Interviewer: The target is a type II toxin-antitoxin system RelB/DinJ family antitoxin from Treponema.

Target sequence: MANSLVQVRVDDKLKDEVTAIYDQLGLDLSTAVRIFFKRSVAEKGIPFAMKIDYNNKKDIIRKRDSVKHS

Starting minibinder: SEEEKRRKIAKKLLKEAKELKAEVEAKIAASGSSKKKAKLIKIYIRLQIIIMVLKYLLTDNDLSDARDDRIIRKIRRVIKKLKKKVKAL

The two are predicted to dock like this:
């Protein structure tokens, strides 16, 4: 029965943009935040695959080699 | 059961989203156009959010709520739309 309130102050424009993103997925903002928290705990970190572009010559050869999906 | 149906759909969508994300990564790496790359990066970020929500539905949720149907249906539509955008880029 113990609940805590988390409040964050955000720019109006940021709030509008993120609300629209989650509306497209059928989520209100509070549900989206709870999902982010739950996934962060499950992953023990940021629940996004943060890809840093560090490979600049693999694109053409890799694409041809991985054309076949098995 | 309805929960089992929802789980199967969510698993399929997760696989599709991960595959599309990999395709977008490859196109970002191959792109010489900064305008095309910017559009692909926006799609990539969108796919990461979709994957996060799908993992939530499959792991941290029991898929018994009618709201889950709505979320799954909307995710399916967004993935279909993103597939078209990636194909055009």
């Amino acid at each position: 029965m113990a609940n805590s309130l988390v409040q964050v102050r955000v720019d109006d424009k940021l709030k509008d943009e993120v609300t629209a993103i989650y509306d497209q997925l059928g989520l209100d903002l509070s549900t989206a935040v709870r999902i982010f928290f739950k996934r962060s705990v499950a992953e023990k970190g940021i629940p996004f695959a943060m890809k840093i572009d560090y490979n600049n010559k693999k694109d053409i050869i890799r694409k041809r080699d991985s054309v076949k999906h098995s | 059961s309805e929960e089992e149906k929802r789980r199967k759909i969510a698993k399929k969508l997760l696989k599709e989203a991960k595959e599309l994300k990999a395709e977008v990564e490859a196109k970002i790496a191959a792109s010489g156009s900064s305008k095309k790359k910017a559009k692909l990066i926006k799609i990539y970020i969108r796919l990461q959010i979709i994957i996060m929500v799908l993992k939530y539905l499959l792991t941290d949720n029991d898929l018994s709520d009618a709201r889950d149907d709505r979320i799954i249906r909307k995710i399916r539509r967004v993935i279909k739309k993103l597939k078209k955008k990636v194909k055009a880029l």

Designer: Every structure and outcome here is a prediction, with no affinity measurement behind it.

Interviewer: The first step puts tryptophan in place of the binder's Ile45, in helix 2, and arginine in place of Lys84, in helix 3. What happens?

Designer: The pair ranks better and becomes the working design. Ile45 had no steady contact, whereas tryptophan reaches the target's Phe48 and Met50, although binder Ile49 loses Phe48. Position 84 stays off the interface, so the added hydrophobic packing is the likelier cause.

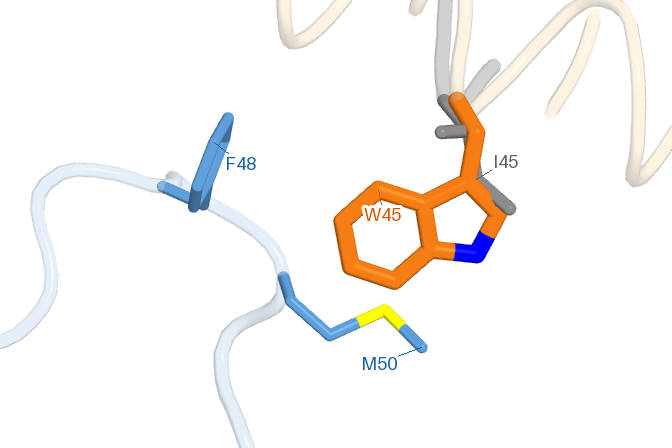
Tryptophan in place of Ile45 beside Phe48 and Met50, with the old side chain gray, the new orange and target residues blue. Each close-up shows one of several predicted models, with close polar atoms joined by dashes; some don't hold up in repeat predictions, and the text doesn't count them.

Interviewer: And glutamine in place of Arg46, in helix 2, with leucine in place of Ile71, in helix 3?

Designer: That ranks far worse and is dropped. Arginine lay against the target's Ile21; glutamine only grazes Gln24. Leucine keeps isoleucine's contact with target Leu27, so the lost packing at 46 may matter more.

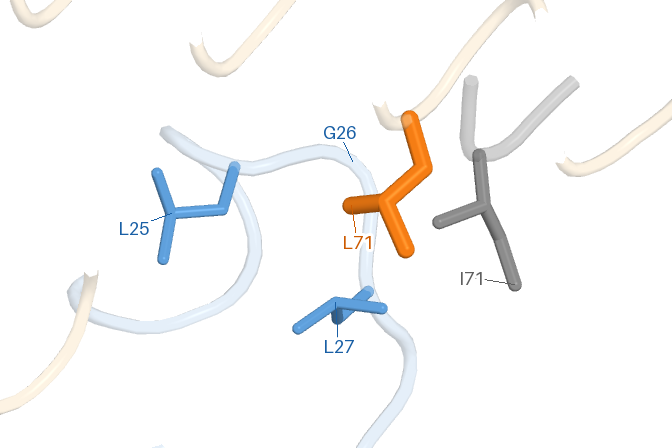
Leucine in place of Ile71, with target Leu25, Gly26 and Leu27.

Interviewer: What about isoleucine in place of Met52, in helix 2, and valine in place of Ile71?

Designer: They come out behind in the prediction, so neither stays. Methionine touched the target's Ile35, Phe36, Arg39 and Phe48. The shorter, branched isoleucine touches Pro47 but loses Ile35 and Phe36, and the binder shifts. Valine still meets target Leu27, which suggests the trouble is reach at 52.

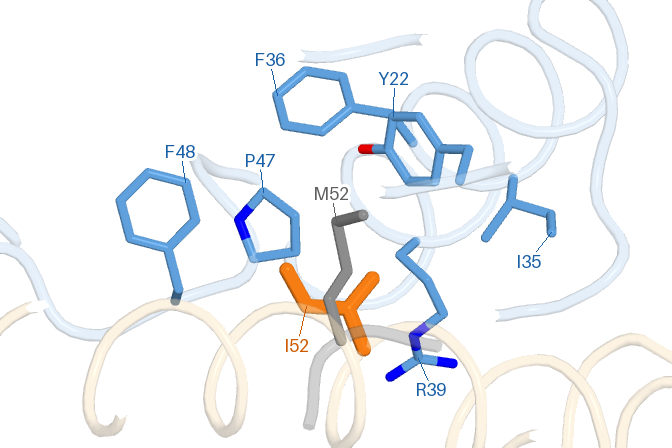
Isoleucine in place of Met52, with target Ile35, Phe36, Arg39 and Phe48.

Interviewer: Glycine in place of Gln48, in helix 2, and glutamate in place of Lys85, in helix 3?

Designer: These are predicted to weaken binding and are discarded. Glutamine rested on the target's Phe48 and Ala49 and hydrogen-bonded to the Ala49 backbone. Glycine, lacking a side chain, merely brushes Phe48 and may also loosen the helix. Position 85 has no steady contact either way.

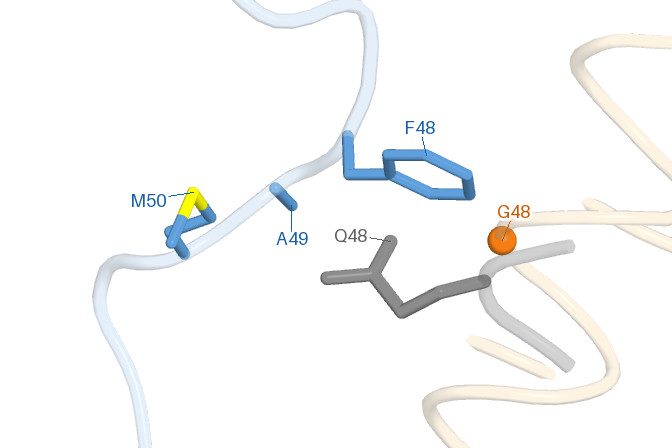
Glycine in place of Gln48, with target Phe48, Ala49 and Met50.

Interviewer: How about glutamate in place of both Asp60, in a loop, and Ile75, in helix 3?

Designer: The result ranks far worse and is set aside. Asp60 formed a salt bridge with the target's Arg39, and Ile75 lightly touched Leu25. The variant cannot be placed reliably on the target, so its contacts offer no explanation.

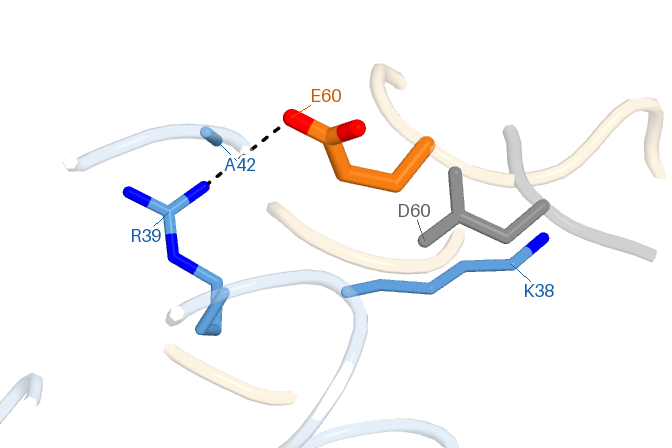
Glutamate in place of Asp60, with target Lys38, Arg39 and Ala42.

Interviewer: Tryptophan in place of Lys55 and tyrosine in place of Thr59, both in helix 2?

Designer: They fall far behind in the prediction, and the working design stands. Tryptophan touches the target's Arg39 and Ala42 but cannot replace lysine's salt bridge to Glu43. Tyrosine loses threonine's hydrogen bond to Arg39, and binder Gln48 loses its bond to Ala49. This charged patch seems to prefer polar partners to bulk.

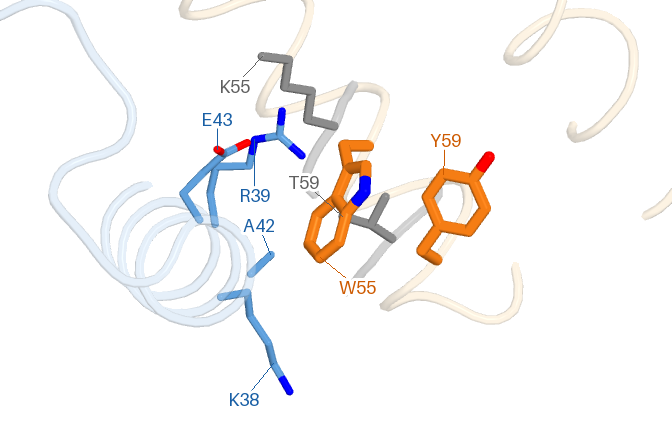
Tryptophan in place of Lys55 and tyrosine in place of Thr59, with target Arg39 and Glu43.

Interviewer: What of arginine in place of Lys37 and phenylalanine in place of Arg46, both in helix 2?

Designer: This step is predicted to strengthen binding, and both edits are kept. Arg46 lay on the target's Ile21, while phenylalanine covers Ile21, Gln24 and Leu25, plausibly suiting that largely hydrophobic surface. Position 37 makes no steady contact. Binder Ile49 regains target Phe48, and binder Tyr44 loses its hydrogen bond to the Ala49 backbone, apparently an affordable loss.

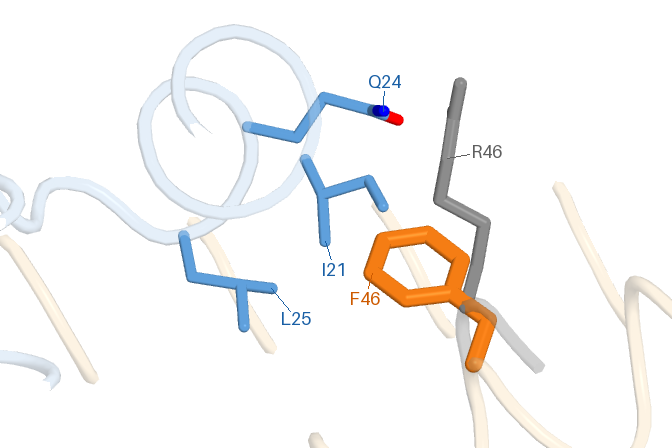
Phenylalanine in place of Arg46, with target Ile21, Gln24 and Leu25.

Interviewer: And tyrosine in place of both Glu25, in helix 1, and Arg70, in helix 3?

Designer: The ranking barely moves, so neither is adopted. Tyr25 reaches the target's Ile52 and Tyr54, where glutamate had no steady contact, and Tyr70 settles on Gly26, which arginine only skimmed. Extra contact here brings no evident gain.

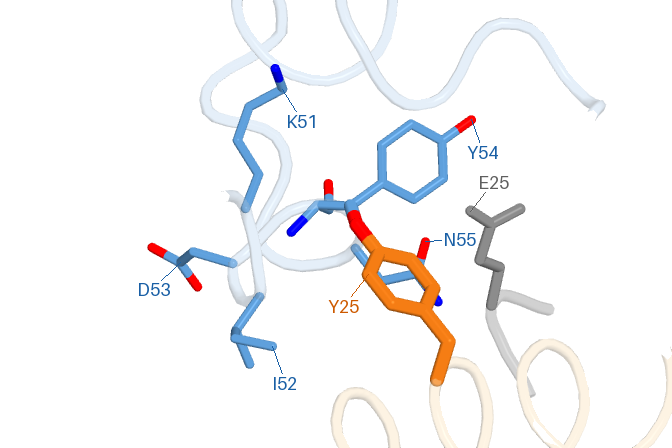
Tyrosine in place of Glu25, with target Ile52 and Tyr54.

Interviewer: Glutamine in place of Met52, with tyrosine in place of Lys74, in helix 3?

Designer: That ranks far worse and goes no further. Glutamine hydrogen-bonds to the target's Arg39 and the Pro47 backbone but gives up Ile35 and Phe36, probably a poor trade in a hydrophobic site. Binder Lys55 also ends up near the like charge of Arg39. Tyrosine keeps lysine's contacts with target Leu25 and Gly26 but loses Gln24.

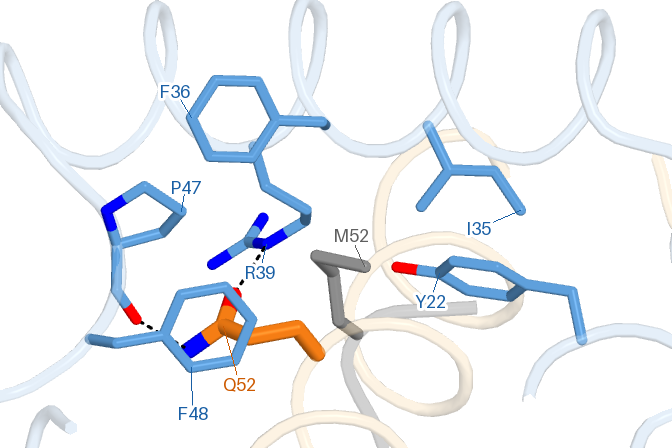
Glutamine in place of Met52, with target Ile35, Phe36, Arg39 and Pro47.

Interviewer: Alanine in place of Asp68 and valine in place of Ile71, both in helix 3?

Designer: They come out ahead in the prediction and join the working design. Position 68 has no steady contact before or after, and valine keeps target Leu27. The gains appear in the binder's loop: Asp62 forms salt bridges with the target's Arg34 and Lys38, and Asp60 adds a backbone hydrogen bond to Lys38. The loop may settle differently, but neither edit can be credited alone.

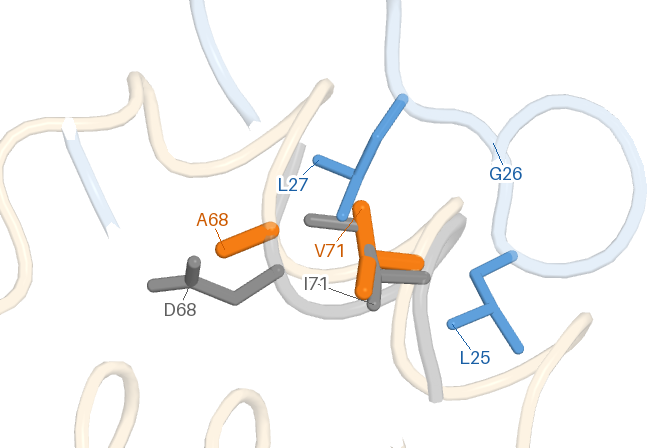
Valine in place of Ile71 and alanine in place of Asp68, with target Leu25, Gly26 and Leu27.

Interviewer: Phenylalanine in place of Met52 and aspartate in place of Tyr56, in helix 2?

Designer: The pair is predicted to weaken binding greatly and is rejected. Phenylalanine keeps methionine's partners. Tyrosine lay across the target's Ile35, Lys38 and Arg39; aspartate still touches Ile35 and pairs with Lys38 but leaves Arg39, which also loses its salt bridge with binder Asp60. Removing the ring at 56 looks costly, though phenylalanine could share the blame.

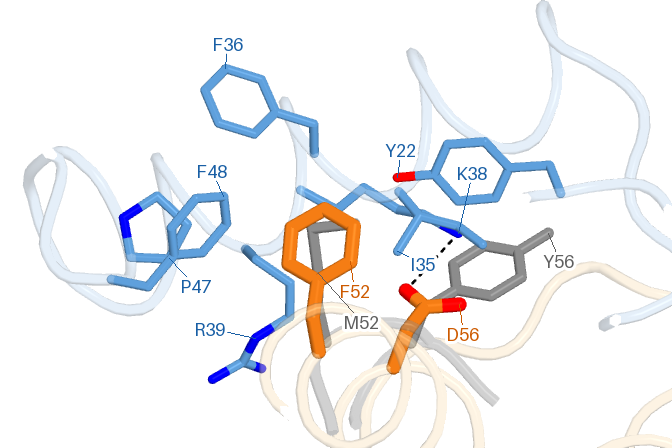
Phenylalanine in place of Met52 and aspartate in place of Tyr56, with target Ile35, Lys38 and Arg39.

Interviewer: Lysine in place of Ser34, in helix 2, and tryptophan in place of Lys74?

Designer: This ranks worse, leaving the working design unchanged. Tryptophan holds the target's Leu25 and Gly26 but loses Gln24, and position 34 stays off the interface. With new contacts forming elsewhere, the cause is unclear.

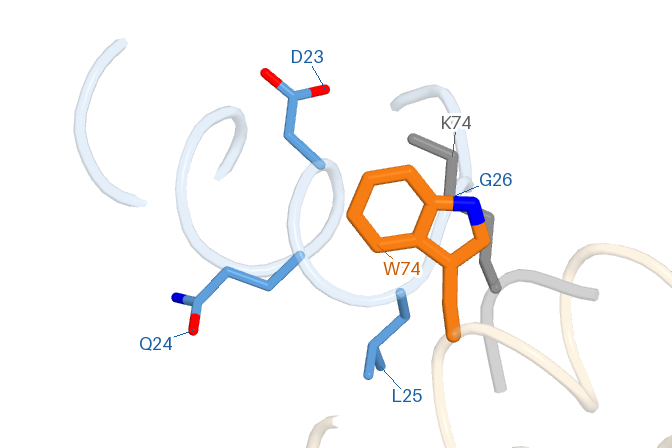
Tryptophan in place of Lys74, with target Gln24, Leu25 and Gly26.

Interviewer: Glutamate in place of Arg37, with glutamine in place of Met52?

Designer: It comes out behind in the prediction and is not kept. Glutamate, unlike arginine, just grazes target Tyr54. Glutamine again swaps the target's Ile35 and Phe36 for hydrogen bonds. Losing with different companion edits strengthens the case against it.

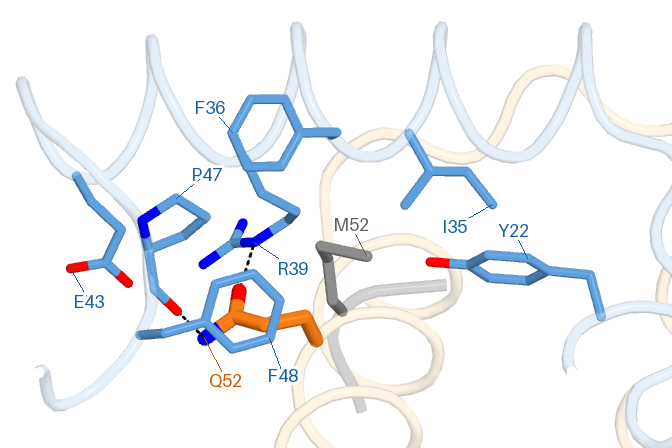
Glutamine in place of Met52, with target Ile35, Phe36, Pro47 and Phe48.

Interviewer: Methionine in place of Arg37 and glutamine in place of Lys74?

Designer: The prediction is about level, so the working design stays. Position 37 makes no steady contact. Glutamine retains only target Leu25, so losing Gln24 probably doesn't explain the setbacks with aromatics at 74; their bulk or companion edits might.

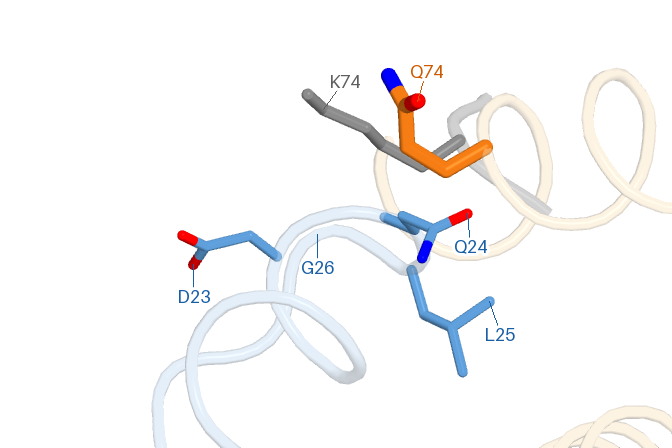
Glutamine in place of Lys74, with target Gln24, Leu25 and Gly26.

Interviewer: Tyrosine in place of Ile28, in helix 1, and methionine in place of Arg70?

Designer: These rank much the same and are left out. Faint touches become firmer packing, at 28 on the target's Ile52 and at 70 on Gly26, but these spots seem peripheral.

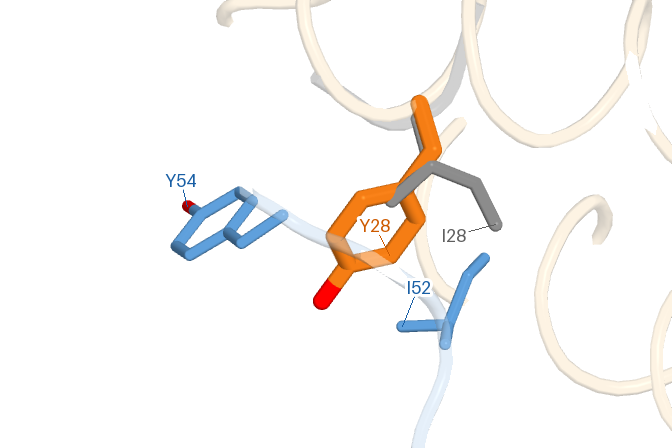
Tyrosine in place of Ile28, with target Ile52 and Tyr54 and the old binder laid onto the new pose.

Interviewer: Lysine in place of Arg37 and glutamine in place of Arg67, in helix 3?

Designer: The ranking is essentially unchanged, and neither is retained. Position 37 still lacks a steady partner, and glutamine gives up only arginine's glancing contact with the target's Asp28 and Thr31.

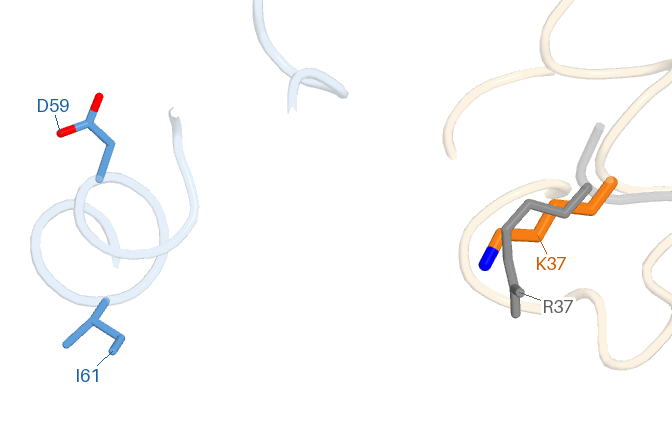
Lysine in place of Arg37, with target Asp59 and Ile61.

Interviewer: Which design is best overall?

Designer: The one carrying Arg37, Trp45, Phe46, Ala68, Val71 and Arg84. It ranks far better than the start, with a confidently predicted interface.

Final sequence: SEEEKRRKIAKKLLKEAKELKAEVEAKIAASGSSKKRAKLIKIYWFLQIIIMVLKYLLTDNDLSDARADRVIRKIRRVIKKLKRKVKAL

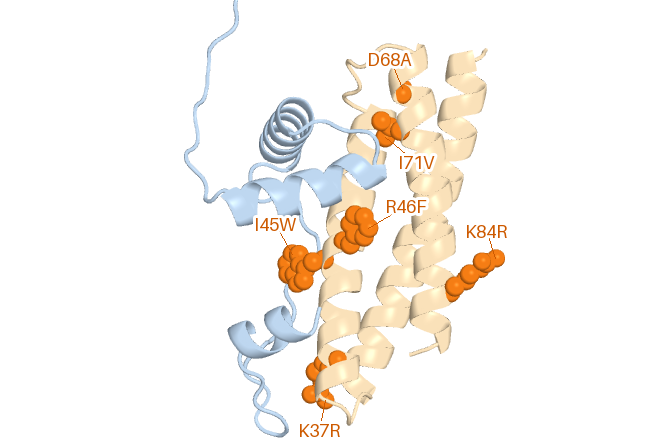
The final complex, with the target pale blue, the binder pale orange and side chains that differ from the start as orange spheres.

Interviewer: What does this target want from a binder?

Designer: The predictions favor a largely hydrophobic face on helix 2: Trp45 against the target's Phe48, Phe46 over Ile21 and Leu25, a long nonpolar Met52 reaching Ile35 and Phe36, and an aromatic Tyr56 across Ile35, Lys38 and Arg39. The binder's Ile49, Val53 and Val71 add packing on target Tyr22 and Leu27.

They also favor matched polar partners: binder Gln48 for the target's Ala49 backbone, Lys55 for Glu43, Thr59 and Asp60 for Arg39, and Asp62 for Arg34 and Lys38. Since the edits came in pairs, individual roles remain inferences. Still, the predictions argue against branched or polar residues at binder position 52, glycine at 48, aspartate at 56 and bulky rings at 55, 59 or 74, and they show little reward for extra packing at 25, 28 or 70.